Client: The target is MORN repeat-containing protein 1, from a chordate, possibly just one domain: MEVAKQNYYVGETSNQLRDGYGVYYYANRFFRYEGDWVKGKKHGHGKLLMKDGSYYEGEFKDGEIDGHGFRKWEATGDNYSGEFLKGEMHGHGVMNYADGSQYRGEFDHNQRHGTGVLTDRGGNEYEGAWYKNKKHGQGVQTFL

The starting binder is an antibody Fv: VH: EVQLVESGGGLIQPGGSLRLSCAASGLFPFALKMSWVRQAPGKGLEWVSVIRLNKNAKYADSVKGRFTISRDNSKNTLYLQMNSLRAEDTAVYYCARVFIGDDSWGQGTLVTVSS VL: DIQMTQSPSSLSASVGDRVTITCQASQDIRFLLNWYQQKPGKAPKLLIYDADDLYTGVPSRFSGSGSGTDFTFTISSLQPEDIATYYCQQSILNQSTFGQGTRLEIK

Where does it sit?

Consultant: Mostly across the target's strands. The heavy chain meets Tyr21, Glu34, His45, Lys47 and Glu57, while the light chain reaches Tyr8, Tyr25, Arg32 and the loop residue Arg29. Antibody residues carry H: or L: and are numbered sequentially along each chain; unprefixed residues are the target's. Every structure and binding effect here is computed rather than measured.

Client: What does the first step, H:Leu32 to Gly, do?

Consultant: It is predicted to be harmless. This CDR-H1 leucine lies against Tyr21, Glu34, His45 and Gly46, whereas glycine makes no lasting contact. The contacts don't explain why the loss costs nothing. The starting sequence remains the working design.

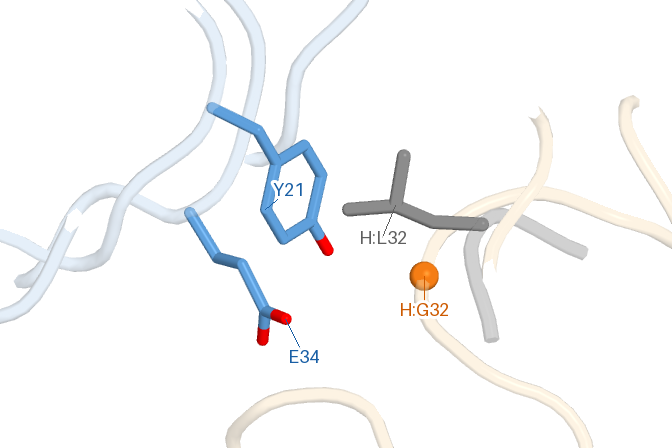
H:Leu32 to Gly near Tyr21 and Glu34, with old side chains gray, new ones orange and target residues blue. In every panel, a dashed line is a polar contact in that particular model; the text counts only contacts that most of the models share.

Client: And H:Leu27 to Tyr, H:Leu32 to Phe and L:Leu32 to Asp together?

Consultant: The score is essentially level, so none is kept. H:Tyr27 settles against Asn96, H:Phe32 forms a backbone hydrogen bond with Glu57, and L:Asp32 pairs with Arg32. Losing the hydrogen bond from L:Arg30 to Tyr8 may offset these gains.

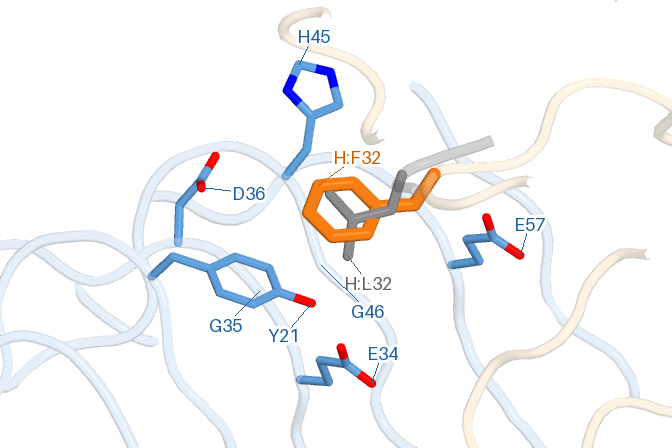
H:Leu32 to Phe among Tyr21, Gly35, His45 and Glu57.

Client: What about H:Phe99 to Thr with L:Leu32 to Gly?

Consultant: The modelled interface improves, and both enter the working design. In CDR-H3, threonine touches Glu34 and Lys47 as phenylalanine did, while the CDR-L1 glycine largely gives up Tyr25. Less bulk may let neighbours settle, since L:Asp50 now lies against Arg32, but neither mutation can be credited alone.

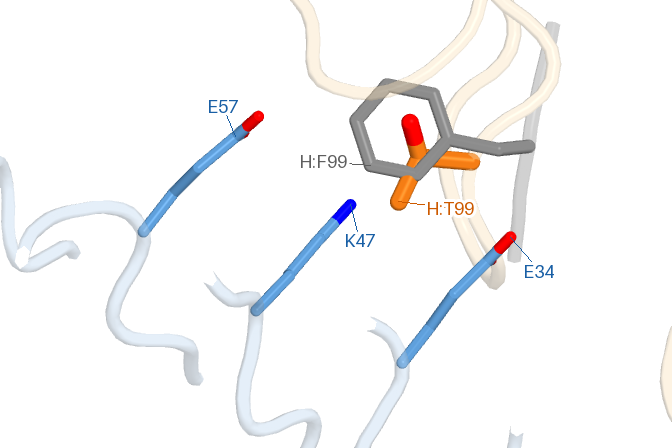
H:Phe99 to Thr beside Glu34 and Lys47.

Client: Next, L:Arg30 to Tyr?

Consultant: The predicted effect is positive, and it is carried forward. Arginine rests only on Tyr8. Tyrosine spreads across Val3, Gln6, Tyr8 and Tyr25 and hydrogen-bonds to the Gln6 backbone. An uncharged side chain covering both target rings probably suits this patch better.

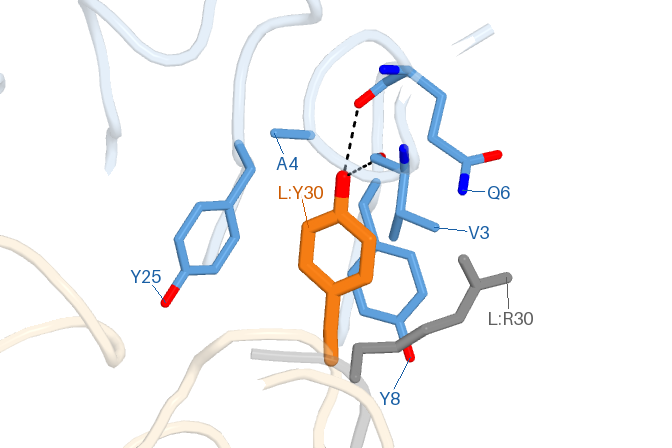
L:Arg30 to Tyr near Val3, Gln6, Tyr8 and Tyr25.

Client: How about H:Leu32 to Phe, H:Leu53 to Trp and L:Asn94 to Leu?

Consultant: This combination is superior by the score and becomes the working design. H:Phe32 retains leucine's contacts with His45, Gly46 and Lys47 and adds Tyr21, Glu34, Gly35 and Glu57, plausibly because glycines leave room for a flat ring. In CDR-H2, tryptophan adds a hydrogen bond to the existing His45 contact. In CDR-L3, leucine covers Tyr21, which asparagine only skims. Their individual shares are unknown.

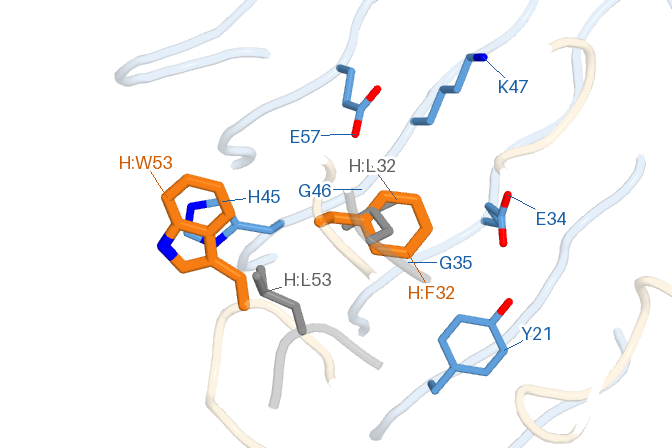
H:Leu32 to Phe and H:Leu53 to Trp around Tyr21, His45 and Glu57.

Client: Suppose H:Ala31 goes to Arg, L:Phe31 to Arg and L:Leu94 to Val?

Consultant: The interface deteriorates sharply in the model, and all are dropped. L:Phe31 lies against Glu2, Tyr25 and Arg29; arginine loses that packing and brings positive charge near Arg29, a likely penalty. H:Arg31 reaches His45 and L:Val94 still meets Tyr21, but H:Phe32 loses its bond to Glu57.

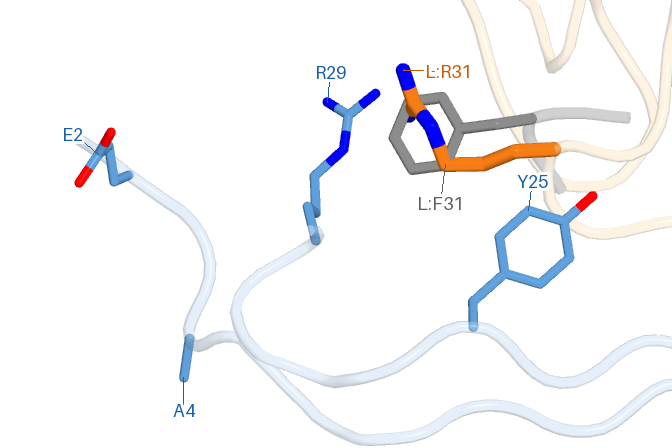
L:Phe31 to Arg near Glu2, Tyr25 and Arg29.

Client: And H:Lys33 to Gln with L:Tyr49 to Trp?

Consultant: The pair is predicted to be very harmful and is discarded. Glutamine replaces the salt bridge to Glu34 with a hydrogen bond. The framework tryptophan touches Leu49 as tyrosine did, but L:Asp53 loses its salt bridges to Arg29 and Arg32. Weaker charge pairing may be responsible.

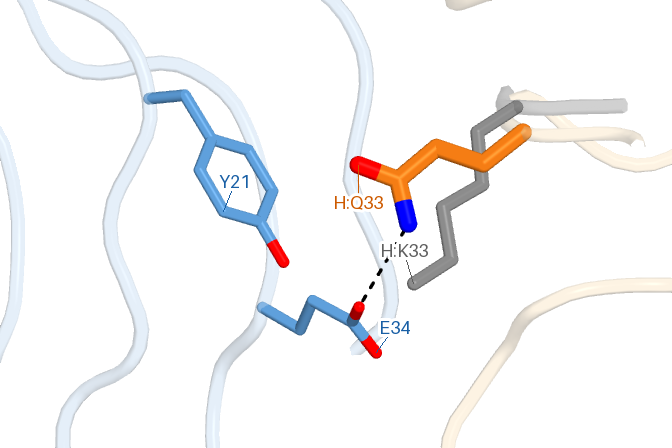
H:Lys33 to Gln beside Tyr21 and Glu34.

Client: What follows from L:Phe31 to Tyr and L:Thr56 to Ser?

Consultant: No real change is predicted, so the working design stands. The ring still meets Tyr25 and Arg29, though not Glu2, and either residue at L:56 only brushes Glu74.

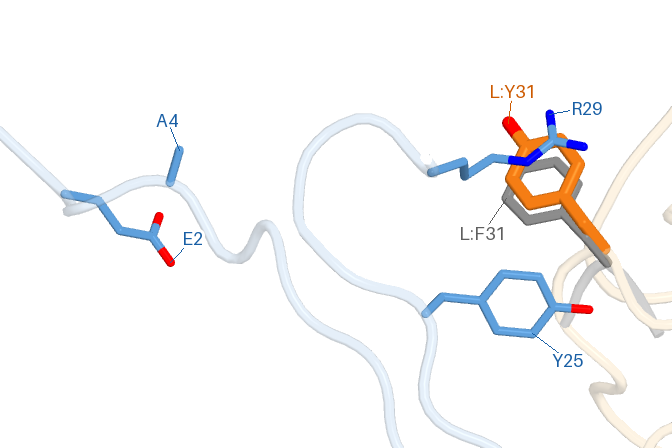
L:Phe31 to Tyr near Tyr25 and Arg29.

Client: Then H:Trp53 to Leu with L:Tyr30 to Gly?

Consultant: The predicted effect is strongly negative; neither stays. Leucine touches His45 without the hydrogen bond. Glycine bonds to Tyr8 through the backbone but has no side chain to cover Tyr8 and Tyr25. Either loss could matter.

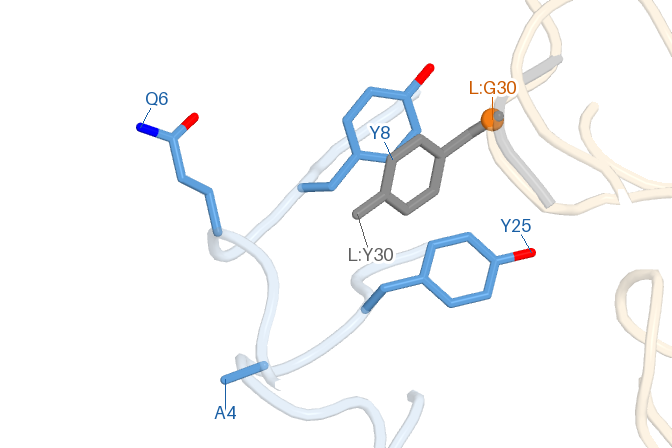
L:Tyr30 to Gly near Tyr8 and Tyr25.

Client: What of L:Tyr30 to Met and L:Asp50 to Phe?

Consultant: That design is inferior by the score and is set aside. Methionine meets Tyr8 and Val10 but misses Tyr25. In CDR-L2, phenylalanine stays against Tyr25 yet forfeits aspartate's hydrogen bonds to Tyr25 and Arg29 and its salt bridge to Arg32. This basic patch probably prefers the acid.

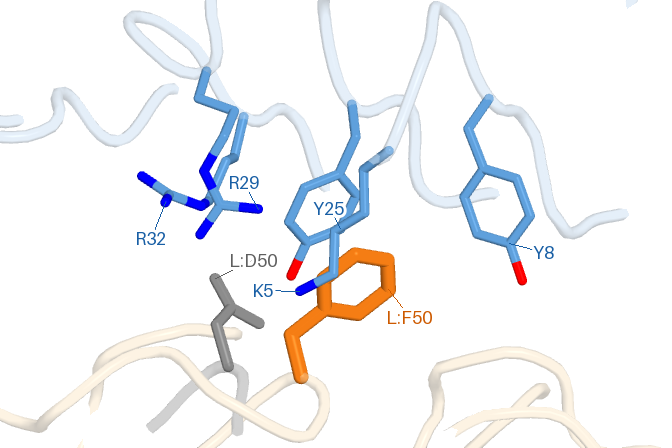
L:Asp50 to Phe among Tyr25, Arg29 and Arg32.

Client: And L:Tyr30 to Leu alone?

Consultant: The predicted effect is neutral, and tyrosine stays. Leucine covers Tyr8 and Tyr25 and adds Val10, suggesting that spanning both rings matters more than being aromatic.

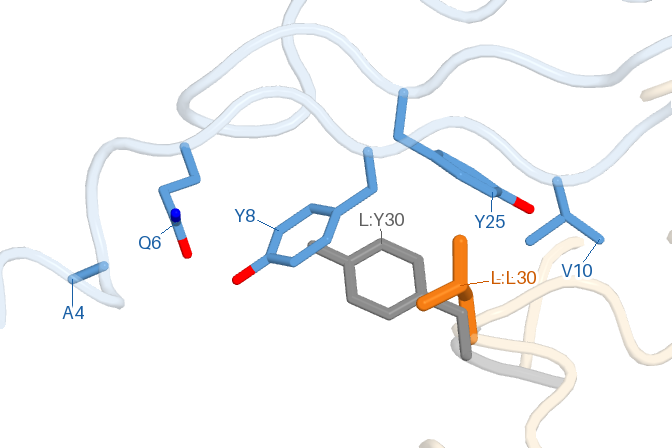
L:Tyr30 to Leu near Tyr8, Val10 and Tyr25.

Client: How does H:Ile100 to Thr fare?

Consultant: It scores about the same and is not adopted. Isoleucine lies against Glu34 and Leu49, with backbone hydrogen bonds to Glu34 and Lys47. Threonine retains the Lys47 bond and turns to hydrogen-bond with Arg32. L:Asp53 loses its bridges to Arg29 and Arg32 here too, so that loss need not be costly.

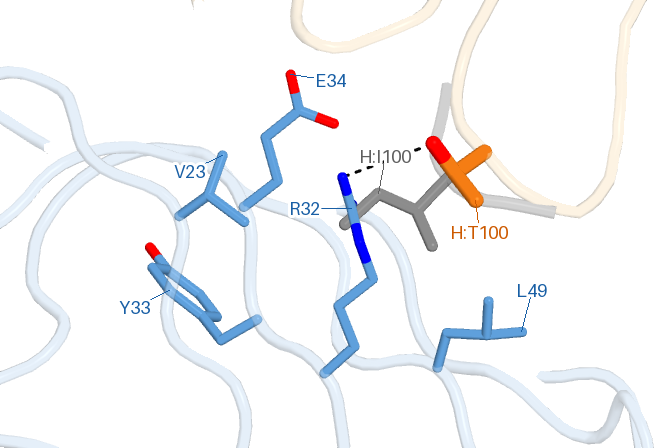
H:Ile100 to Thr among Arg32, Glu34 and Leu49.

Client: What about H:Gly101 to Ile with L:Gly32 to His?

Consultant: The modelled interface deteriorates badly, so both glycines remain. Each makes little contact, whereas isoleucine reaches Leu49 and Tyr55 and histidine hydrogen-bonds to Tyr8. However, H:Thr99 loses its packing against Lys47, and L:Tyr30 loses Tyr25. The added bulk may displace established contacts.

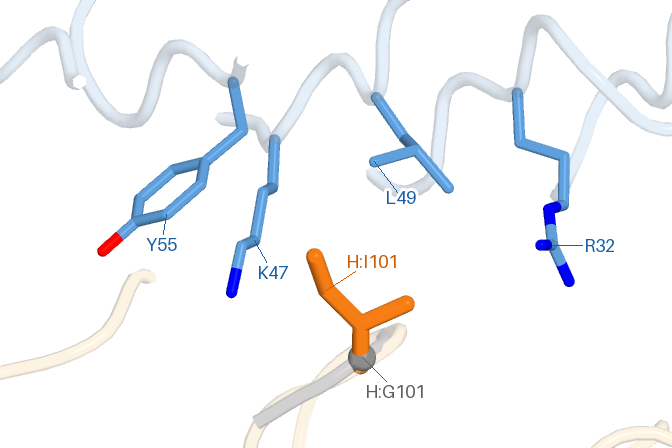
H:Gly101 to Ile near Leu49 and Tyr55.

Client: And H:Thr99 to Trp with H:Ile100 to Phe?

Consultant: They prove far inferior by the score and are rejected. Tryptophan reaches Glu34, Lys47 and Glu57, and phenylalanine meets Arg32, Glu34 and Leu49. Yet threonine's hydrogen bond to Lys47 disappears, along with both backbone bonds at H:100. Large rings may keep the loop from seating closely.

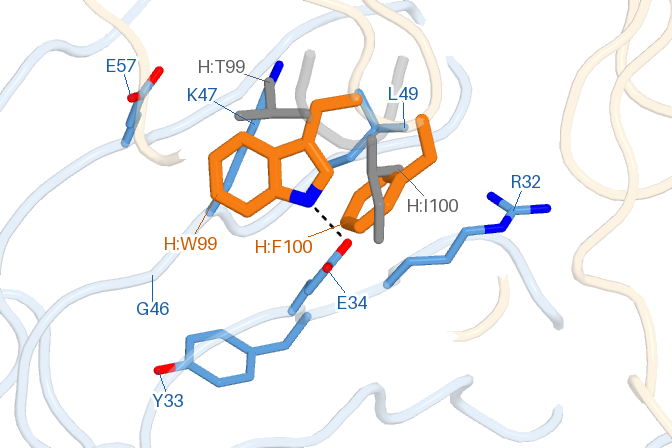
H:Thr99 to Trp and H:Ile100 to Phe around Glu34, Lys47 and Leu49.

Client: What happens with H:Ile100 to Asn and H:Asp102 to Leu?

Consultant: The predicted effect is heavily negative, and neither is retained. Asparagine touches Leu49 but lacks isoleucine's backbone bonds. Leucine loses even aspartate's faint contact with Lys47 and Tyr55, and the H:Arg97 salt bridge to Glu57 breaks. CDR-H3 may have shifted.

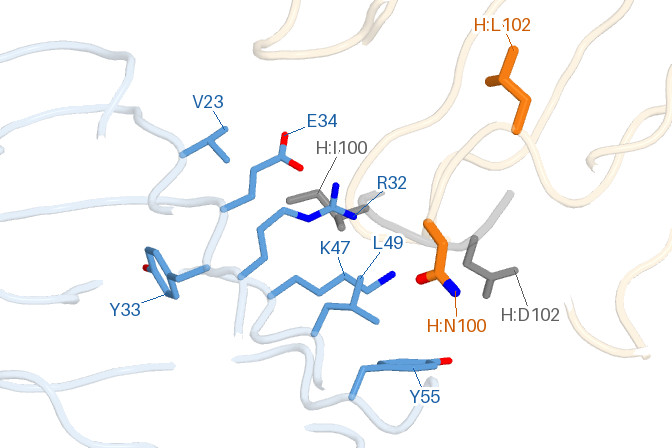
H:Ile100 to Asn and H:Asp102 to Leu near Glu34, Lys47, Leu49 and Tyr55.

Client: Which design comes out best?

Consultant: The one from step five, carrying H:Phe32, H:Trp53, H:Thr99, L:Tyr30, L:Gly32 and L:Leu94. It is far superior to the start by the score, with a confidently modelled interface: VH: EVQLVESGGGLIQPGGSLRLSCAASGLFPFAFKMSWVRQAPGKGLEWVSVIRWNKNAKYADSVKGRFTISRDNSKNTLYLQMNSLRAEDTAVYYCARVTIGDDSWGQGTLVTVSS VL: DIQMTQSPSSLSASVGDRVTITCQASQDIYFGLNWYQQKPGKAPKLLIYDADDLYTGVPSRFSGSGSGTDFTFTISSLQPEDIATYYCQQSILLQSTFGQGTRLEIK

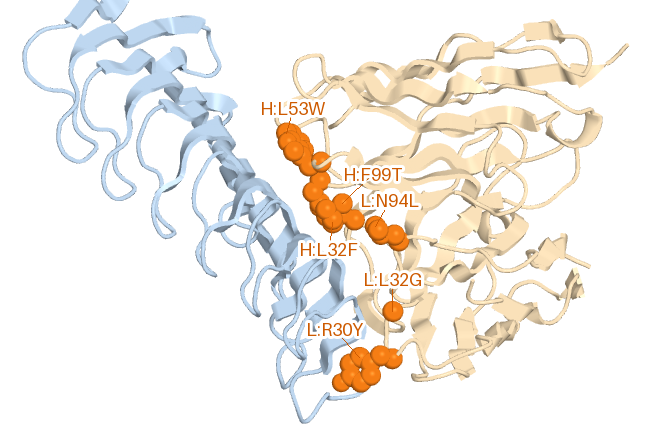
The final complex, target pale blue and binder pale orange, with changed side chains as orange spheres.

Client: So what does this target want?

Consultant: The predictions favor tyrosine or leucine at L:30 spanning Tyr8 and Tyr25, the best isolated lesson, with an aromatic at L:31. Less certainly, since these changed in groups, they favor H:Phe32 over Gly35 and Gly46, H:Trp53 at His45 and L:Leu94 at Tyr21. The best design also rests H:Phe28 against Phe70 and matches charges: H:Lys33 to Glu34, H:Arg97 to Glu57 and L:Asp50 to Arg32.

They favor a compact CDR-H3, with threonine at H:99 and isoleucine or threonine at H:100 preserving the backbone bond to Lys47. They argue against positive charge near Arg29, paired large rings at H:99 and H:100, and filling in both H:Gly101 and L:Gly32.